# A nanobody against an Alteromonas acyltransferase

Starting nanobody: DVQLQESGGGLVQAGGSLRLSCAASGSIRRIIEIGWWRQAPGKEREFVARIIVLRFTFLADSVKGRFTISIDSAENTLALQMNRLKPEDTAVYYCFAFDFRKYWGQGTQVTVSS

Target, an Alteromonas acyltransferase or one domain of it: MCASTENVNIPEGFSCEGESNFFDIGDAINLTGSVTGNNNKIVIRNTANSKPRNIQLIMNGDGNEISVQKLGRVKGLIIRVGSNLPANNTFLEISPGFTNEGGNRFLLFNSGNVLKIGRDCLFSKNITIRCGDQPHLLFDRSTGDYLDISEGVFIGNRVWVGEEVYITKRATVPSNCLIGAHSVVTKRFENEYCAIAGNPSKVVRENVEWIRNVSVLEDNSDYKKSFYKYYDGFKAD

A model of the two together, with the target as the first chain:
């Protein structure tokens, strides 16, 4: 890549103020919004033959990176980087297979914020991930220390996030977990295959596994047998 | 899985320098966090330096301006360059990695004499 002051591949209709910004946006991505700042790299890709995916990006700051690969079905996603106070050197990564039901907001308001989401995650409606609280500031009264030092939010692979979940700075959700609707996730969880729920959230059941739908159940598996034993019990005469 | 092996500890005079290395076995390509923690006798283990997603470096306030953290992805090696060492830096230094599971090295002793 040349060291150039030009912006590269600005999407049609997208507002970009600043220099040396780079866009690589897949054909099925309908990207709206704006970038104000310099040296930002925005890569948002999809697989071929995909229906349009609506993503709004509002970015204020420098040196930020968005890396989103092979999106699945996304019904609406808002990404904000920075507020009226610019955020610099943030990083958002979404691994292949992410899907959502719309109304999701990923808010990287503080410089140095990191949000990483693993493969094949399923996000329901109206989920917020807030990686920091700038422009508002929080201090310890006894020491004077600035407290909103957010190191990131990390979501593993195959995490099912229920409707209206709120995930805050410093949260970590391991792979193969599920988060119950309306939960507030505020801390690092360590174990896979857990159900997490509540405000503040906690592990409510260990050793569980969620399955996207019946079509994924393996023939002759105990899961499929157990489900259809239940389901078939309600068949009409 | 990640296995971590530290080296480079030793005895050094105050004001001196030391470079710690941590060899990682296994892939660190998608690691969330890799870094250094230290534990002085009778104290809790404390954060020294870390690299988040192999990009963003953070140092504890007590070592900013004196220590530098770096990673060589080709060699799978994390380094901590420690300059202007003080007796307060005396501790066992542990390499640490996180990818939804915690991985610790065995530790290497750093002793700074006055």
């Amino acid at each position: 890549m040349c060291a150039s002051t030009e912006n590269v591949n600005i999407p049609e209709g997208f507002s970009c103020e600043g220099e040396s910004n780079f866009f690589d946006i897949g054909d099925a991505i309908n990207l709206t919004g704006s970038v104000t700042g310099n040296n930002n790299k925005i890569v948002i890709r999809n697989t071929a033959n995909s229906k349009p995916r609506n993503i709004q990006l509002i970015m204020n700051g420098d040196g930020n990176e968005i890396s989103v690969q092979k999106l699945g079905r996304v019904k609406g996603l808002i990404i904000r980087v920075g507020s009226n106070l610019p955020a610099n050197n943030t990083f958002l990564e979404i691994s292949p297979g992410f899907t959502n039901e719309g109304g999701n907001r990923f808010l990287l308001f503080n410089s140095g914020n990191v949000l990483k989401i693993g493969r094949d995650c399923l996000f329901s409606k109206n989920i917020t991930i807030r990686c920091g609280d700038q422009p508002h500031l929080l201090f310890d009264r006894s020491t004077g220390d600035y407290l909103d030092i957010s190191e990131g939010v990390f979501i593993g692979n195959r995490v099912w996030v229920g409707e209206e979940v709120y995930i805050t700075k410093r949260a970590t959700v391991p792979s193969n977990c599920l988060i119950g609707a309306h939960s507030v996730v505020t801390k690092r969880f360590e174990n896979e295959y857990c159900a997490i729920a509540g405000n503040p959230s906690k592990v409510v059941r260990e050793n569980v596994e969620w399955i996207r739908n019946v079509s994924v159940l393996e023939d002759n598996s105990d899961y499929k047998k157990s489900f259809y034993k239940y389901y078939d019990g309600f068949k009409a005469d | 899985d990640v296995q971590l092996q530290e080296s480079g500890g030793g005895l050094v005079q105050a004001g001196g320098s030391l470079r710690l290395s941590c060899a990682a076995s296994g892939s660190i390509r998608r690691i969330i966090e890799i870094g250094w923690w230290r534990q002085a006798p009778g104290k809790e283990r404390e954060f020294v330096a870390r690299i988040i997603v192999l990009r963003f470096t953070f140092l504890a306030d007590s070592v900013k301006g004196r220590f530098t953290i770096s990673i060589d992805s080709a060699e799978n090696t994390l380094a901590l360059q420690m300059n202007r060492l003080k007796p307060e830096d005396t501790a066992v230094y542990y390499c640490f990695a996180f990818d939804f599971r915690k991985y610790w090295g065995q530790g290497t002793q750093v002793t700074v004499s006055s």

The starting design lay across the target's strands and neighboring loops. Its CDR1 met target F154, K116 and R188; CDR2 covered F91, V114 and F154 and paired with E65 and E151; CDR3 reached the patch around T172 and P174, along with E190. Numbering runs sequentially along each chain, without an antibody scheme.

All structures and binding effects here were computed, and none was measured. Mutations were always in the nanobody, and each candidate was made from and compared with the reference, the best design up to that point.

## Charged and aromatic contacts across the CDRs

The first candidate changed R to W at position 30, R to D at 55 and F to Y at 56. R30 had made a backbone hydrogen bond to target K116 while lying near the like-charged R119. R55 had paired with E65 and rested on F91, and F56 had covered F91 and V114. Predicted affinity was far lower, and the nanobody could not be placed reliably. An aspartate facing E65 may have turned attraction into repulsion.

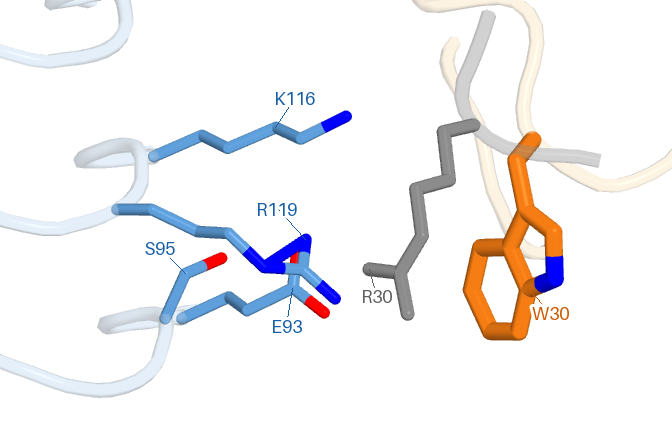
R to W at 30, overlaid on the reference pose near target K116 and R119, with the old side chain gray, the new one orange and target residues blue. Each close-up shows one of several predicted models, with close polar atoms joined by dashes; the discussion ignores those that don't recur across predictions.

Next came I to L at position 32, R to S at 50 and F to N at 98. The old residues had touched target F154, formed a salt bridge with E151 and leaned on T172, respectively. The set was predicted to impair binding severely, leaving no trustworthy pose. Losing a charge pair and an aromatic ring together was plausibly costly.

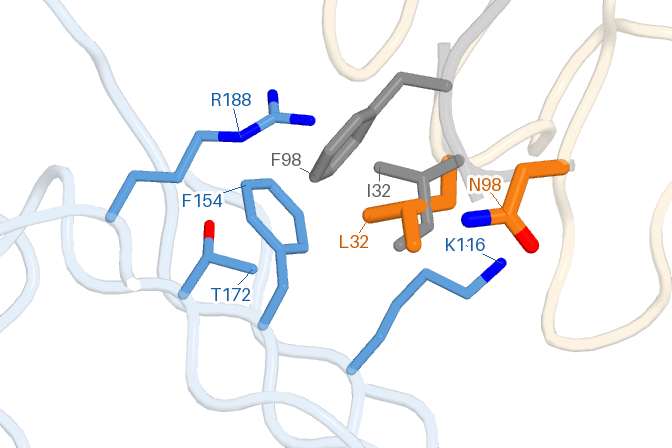
I to L at 32 and F to N at 98, with target K116, F154, T172 and R188.

In CDR3, F became S at position 100 and K became D at 102. F100 had nestled among target F154, I155, G156, T172, V173 and P174, while K102 had paired with E190. Predicted affinity fell sharply, and the pose was uncertain. A small polar serine probably could not fill the largely nonpolar site, though the charge reversal was not tested separately.

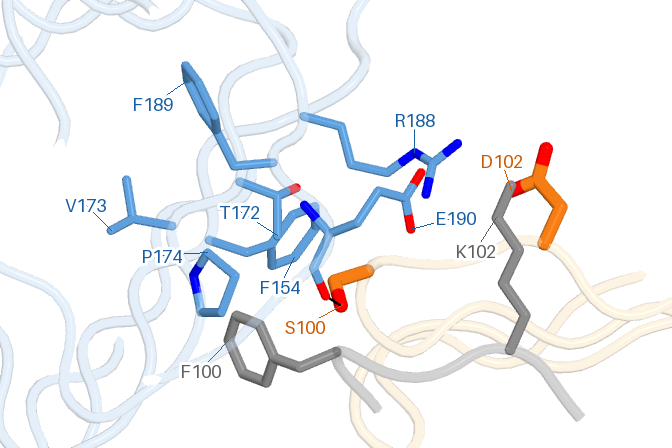
F to S at 100 and K to D at 102, with target F154, T172, P174, R188 and E190.

Another candidate combined V to I at position 53, F to L at 56 and F to A at 100. V53 had touched target V114, F56 both F91 and V114, and F100 the patch from F154 to P174. Predicted affinity was much lower, with no dependable placement. Every replacement was nonpolar, suggesting that size and shape mattered as well.

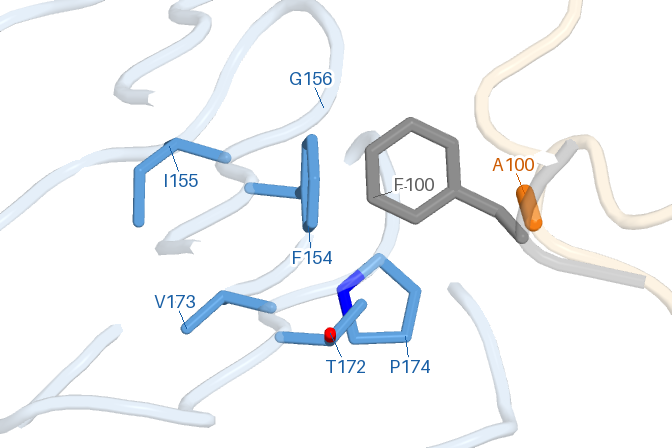
F to A at 100, overlaid on the reference pose among target F154, G156, T172 and P174.

## The CDR2 face

R to N at position 55 was paired with F to M at 56. Both old residues had lain against target F91, with R55 also bridging to E65 and F56 touching V114. The pair was predicted to impair binding greatly, and no clear pose emerged. Asparagine lacks arginine's charge and reach, which may have left E65 without a partner.

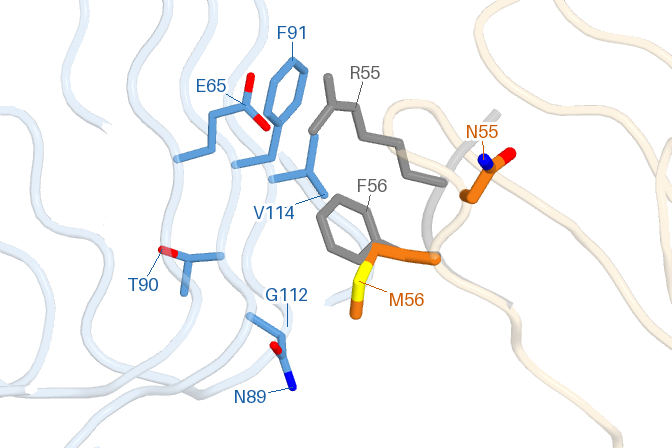
R to N at 55 and F to M at 56, overlaid on the reference pose near target E65, F91 and V114.

The following candidate changed R to K at position 50 and again R to N at 55, altering the partners of target E151 and E65. Predicted affinity was lower, and placement was unreliable. Lysine preserved the charge at 50, so suspicion fell on the loss of R55, although lysine also offers different hydrogen-bonding geometry from arginine.

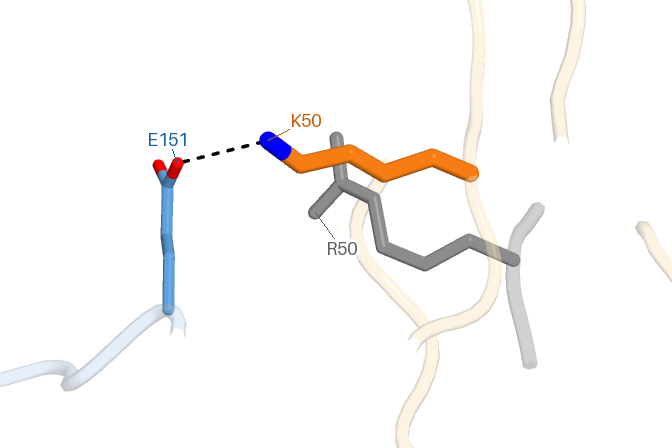
R to K at 50, beside target E151.

I to L at position 32 was then combined with I to V at 52 and F to I at 56. Both isoleucines had touched target F154, and F56 had covered F91 and V114. Predicted affinity was higher, and this became the reference.

L32 now reached K116 as well as F154, V52 touched V114 and F154, and I56 settled against N89, T90, G112 and V114. Nanobody R101 gained a hydrogen bond to N191, while the R50–E151 and K102–E190 salt bridges disappeared. Better nonpolar fit may have outweighed those losses, but no single mutation could be credited.

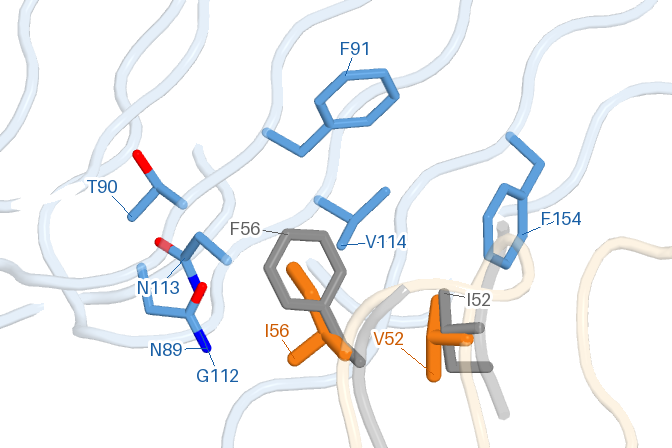
F to I at 56 and I to V at 52, with target N89, T90, G112, V114 and F154.

## Around target F154 and R188

On this reference, E became D at position 33 and V became Q at 53. E33 had touched target F154 and paired with R188; V53 had sat against F91 and V114. Predicted affinity dropped steeply, and the model found no convincing pose. A polar amide likely suited that hydrophobic surface poorly, and the shorter acid may have been badly placed.

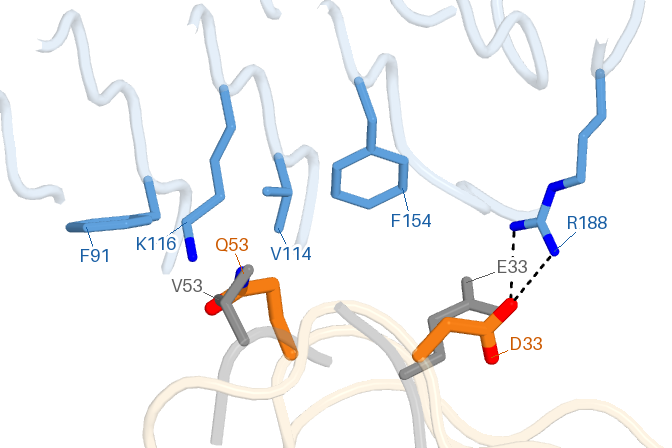
V to Q at 53 and E to D at 33, with target F91, V114, F154 and R188.

The next mutations were I to L at position 31, I to L at 56 and F to S at 100. I31 had made no lasting contact, I56 had lain by target N89, T90, G112 and V114, and F100 had filled its usual site. They were predicted to impair binding heavily, with the pose unresolved. Removing the F100 ring was again a likely cause, though leucine at 56 had also appeared in an earlier setback.

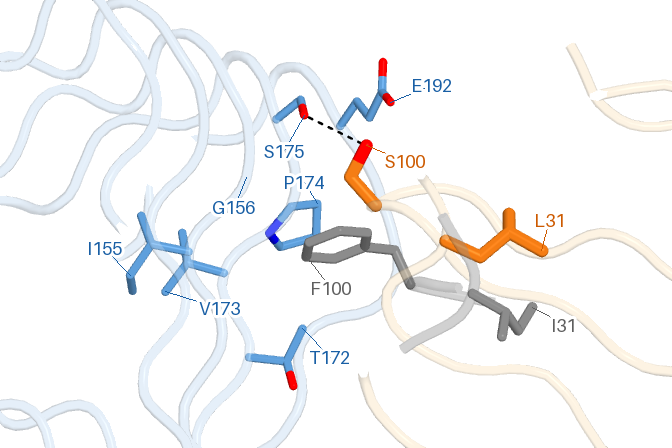
F to S at 100 and I to L at 31, with target G156, T172, V173 and P174.

E to S at position 33 came with K to D at 102. E33 had contacted target F154 and R188, whereas K102 no longer had a steady partner. The pair was predicted to improve binding and was carried forward.

S33 hydrogen-bonded to E151, and D102 took over the salt bridge with R188. R50 regained its pairing with E151, which V52 also touched, while nanobody F58 lost contact with S150. Moving the negative charge may have kept R188 satisfied while easing repulsion near E151. D102 had previously accompanied a large predicted loss, but in a design that retained E33 and lacked F100.

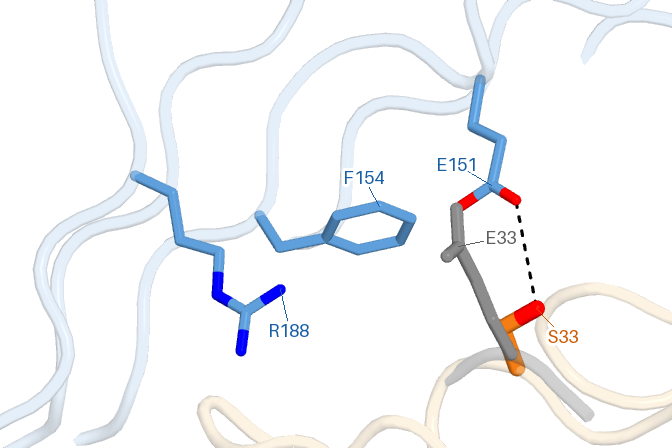
E to S at 33, with target E151, F154 and R188.

## CDR3 and the interface rim

Within CDR3, F became R at position 98, F became V at 100 and R became H at 101. F98 had touched target F154, T172 and R188; F100 had contacted F154, G156 and T172 through P174; R101 had hydrogen-bonded to N191. Predicted affinity was far lower, without a credible pose. Both phenyl rings were gone, and the new arginine may have been repelled by R188.

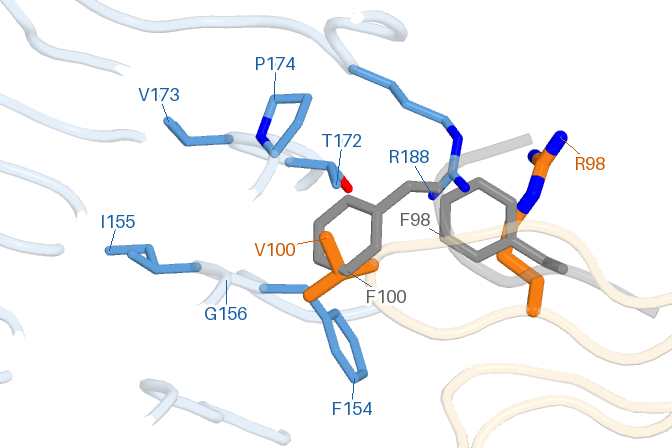
F to V at 100 and F to R at 98, with target F154, T172, P174 and R188.

At the rim, a candidate changed R to K at position 29, L to G at 54 and F to W at 58. Neither R29 nor L54 had held a steady contact, and F58 had only grazed target G112 and E151. Predicted affinity rose, making this the reference. W58 lay against G112, I149 and S150, while K29 and G54 stayed uninvolved. The larger ring was the likeliest contributor, although glycine could have altered the loop's shape.

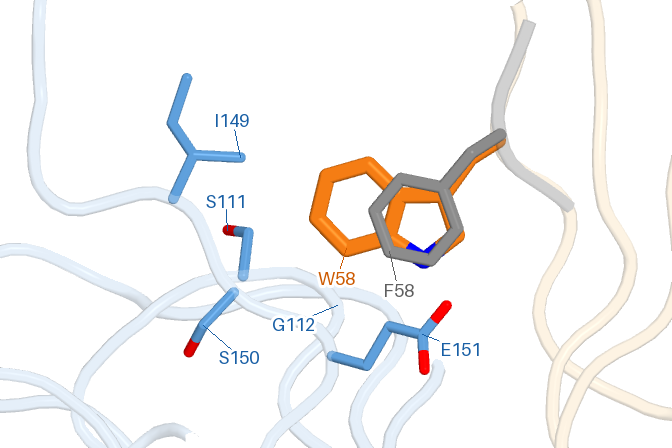
F to W at 58, with target G112, I149, S150 and E151.

## The central patch and its neighbors

V to F at position 52 was tried with V to L at 53. V52 had touched target V114, E151 and F154, and V53 had touched F91 and V114. Predicted affinity was essentially unchanged, so the reference stayed.

F52 kept the same partners, and L53 exchanged V114 for K116. I56 gained contact with T90, and W58 with E151 and the G112 backbone, but the S33–E151 hydrogen bond and R101–E190 salt bridge were lost. The gains and losses apparently cancelled.

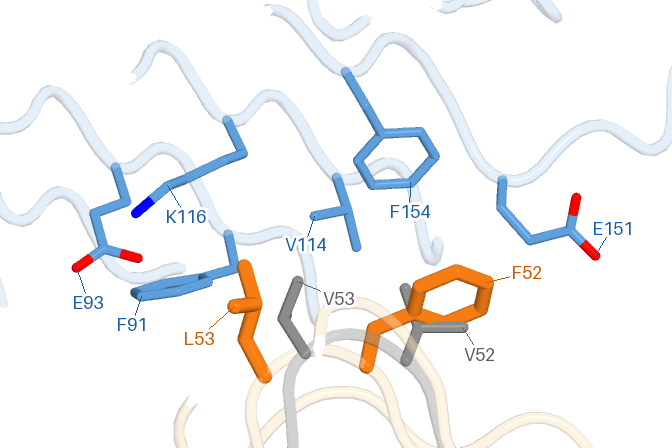
V to F at 52 and V to L at 53, with target F91, V114, K116, E151 and F154.

Another pair was L to S at position 32 and V to P at 53. L32 had rested on target K116 and F154, and V53 on F91 and V114. A large impairment of binding was predicted, and the placement became doubtful. Serine gave up nonpolar surface, and proline may have distorted CDR2.

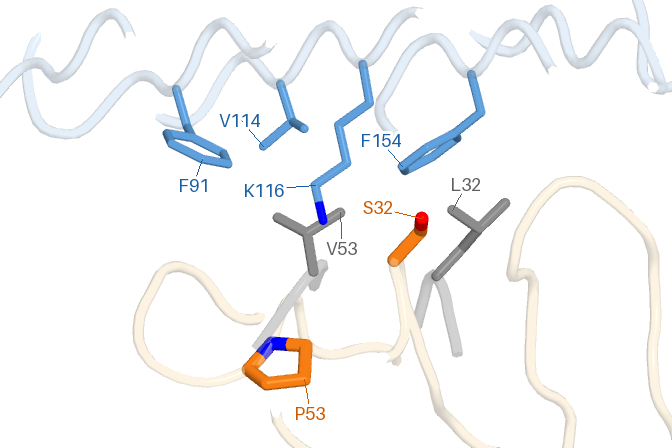
L to S at 32 and V to P at 53, with target F91, V114, K116 and F154.

F to W at position 98 was combined with F to R at 100. F98 had leaned on target T172 and R188, and F100 on T172, V173 and P174. Predicted affinity was much lower, and no pose could be trusted. Charge at 100 probably suited this patch poorly, and tryptophan may have crowded it.

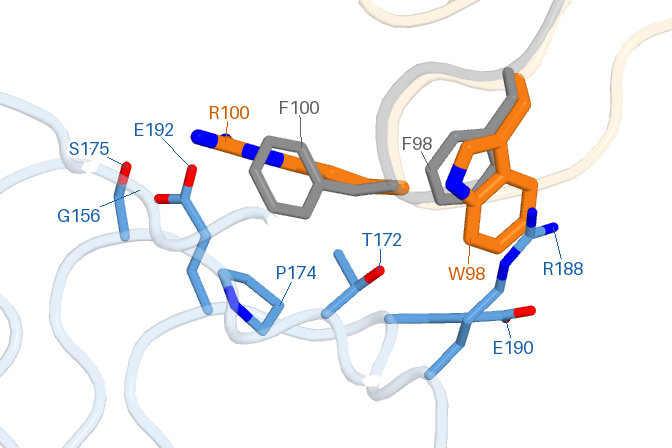
F to W at 98 and F to R at 100, overlaid on the reference pose near target T172, P174 and R188.

In CDR2, V became H at position 52 and R became V at 55. V52 had contacted target V114, E151 and F154, while R55 had paired with E65 and lain on F91. These mutations were predicted to impair binding markedly. H52 kept only V114, V55 kept only F91, and both S33 and R50 lost hold of E151. Since phenylalanine had been tolerated at 52, histidine's polarity or the missing E65 salt bridge seemed likelier causes than bulk.

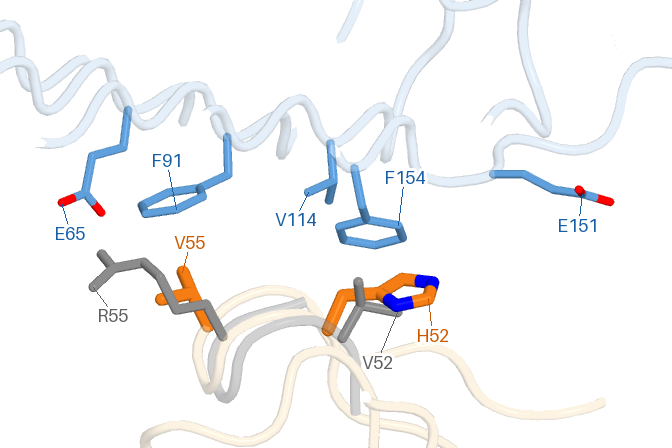
V to H at 52 and R to V at 55, with target E65, F91, V114, E151 and F154.

## The resulting design and the target's preferences

Best design overall: DVQLQESGGGLVQAGGSLRLSCAASGSIKRILSIGWWRQAPGKEREFVARIVVGRITWLADSVKGRFTISIDSAENTLALQMNRLKPEDTAVYYCFAFDFRDYWGQGTQVTVSS

It carried K29, L32, S33, V52, G54, I56, W58 and D102. Its predicted affinity was far higher than that of the starting design, and its interface was modelled with confidence.

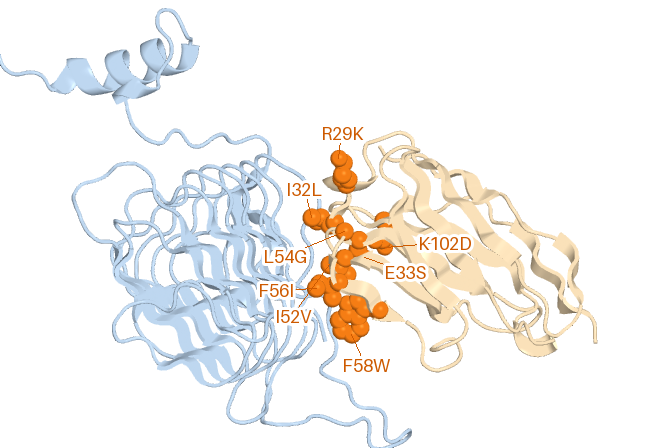
The whole complex, with the target pale blue, the nanobody pale orange and side chains differing from the start as orange spheres.

The predictions favored nonpolar side chains at nanobody positions 32, 52, 53 and 56 over target F91, V114 and F154, phenylalanines at 98 and 100 beside T172, and tryptophan at 58 against G112, I149 and S150. Around this core they favored complementary polar partners: R55 for target E65, R50 and S33 for E151, R101 for E190 and N191, and D102 for R188.

Because mutations always came in groups, these preferences remained inferences. The predictions argued most consistently against replacing F100 or R55, since every candidate that did so fared worse. They also disfavored polar residues or proline on the central hydrophobic patch, and positive charge at 98 near target R188.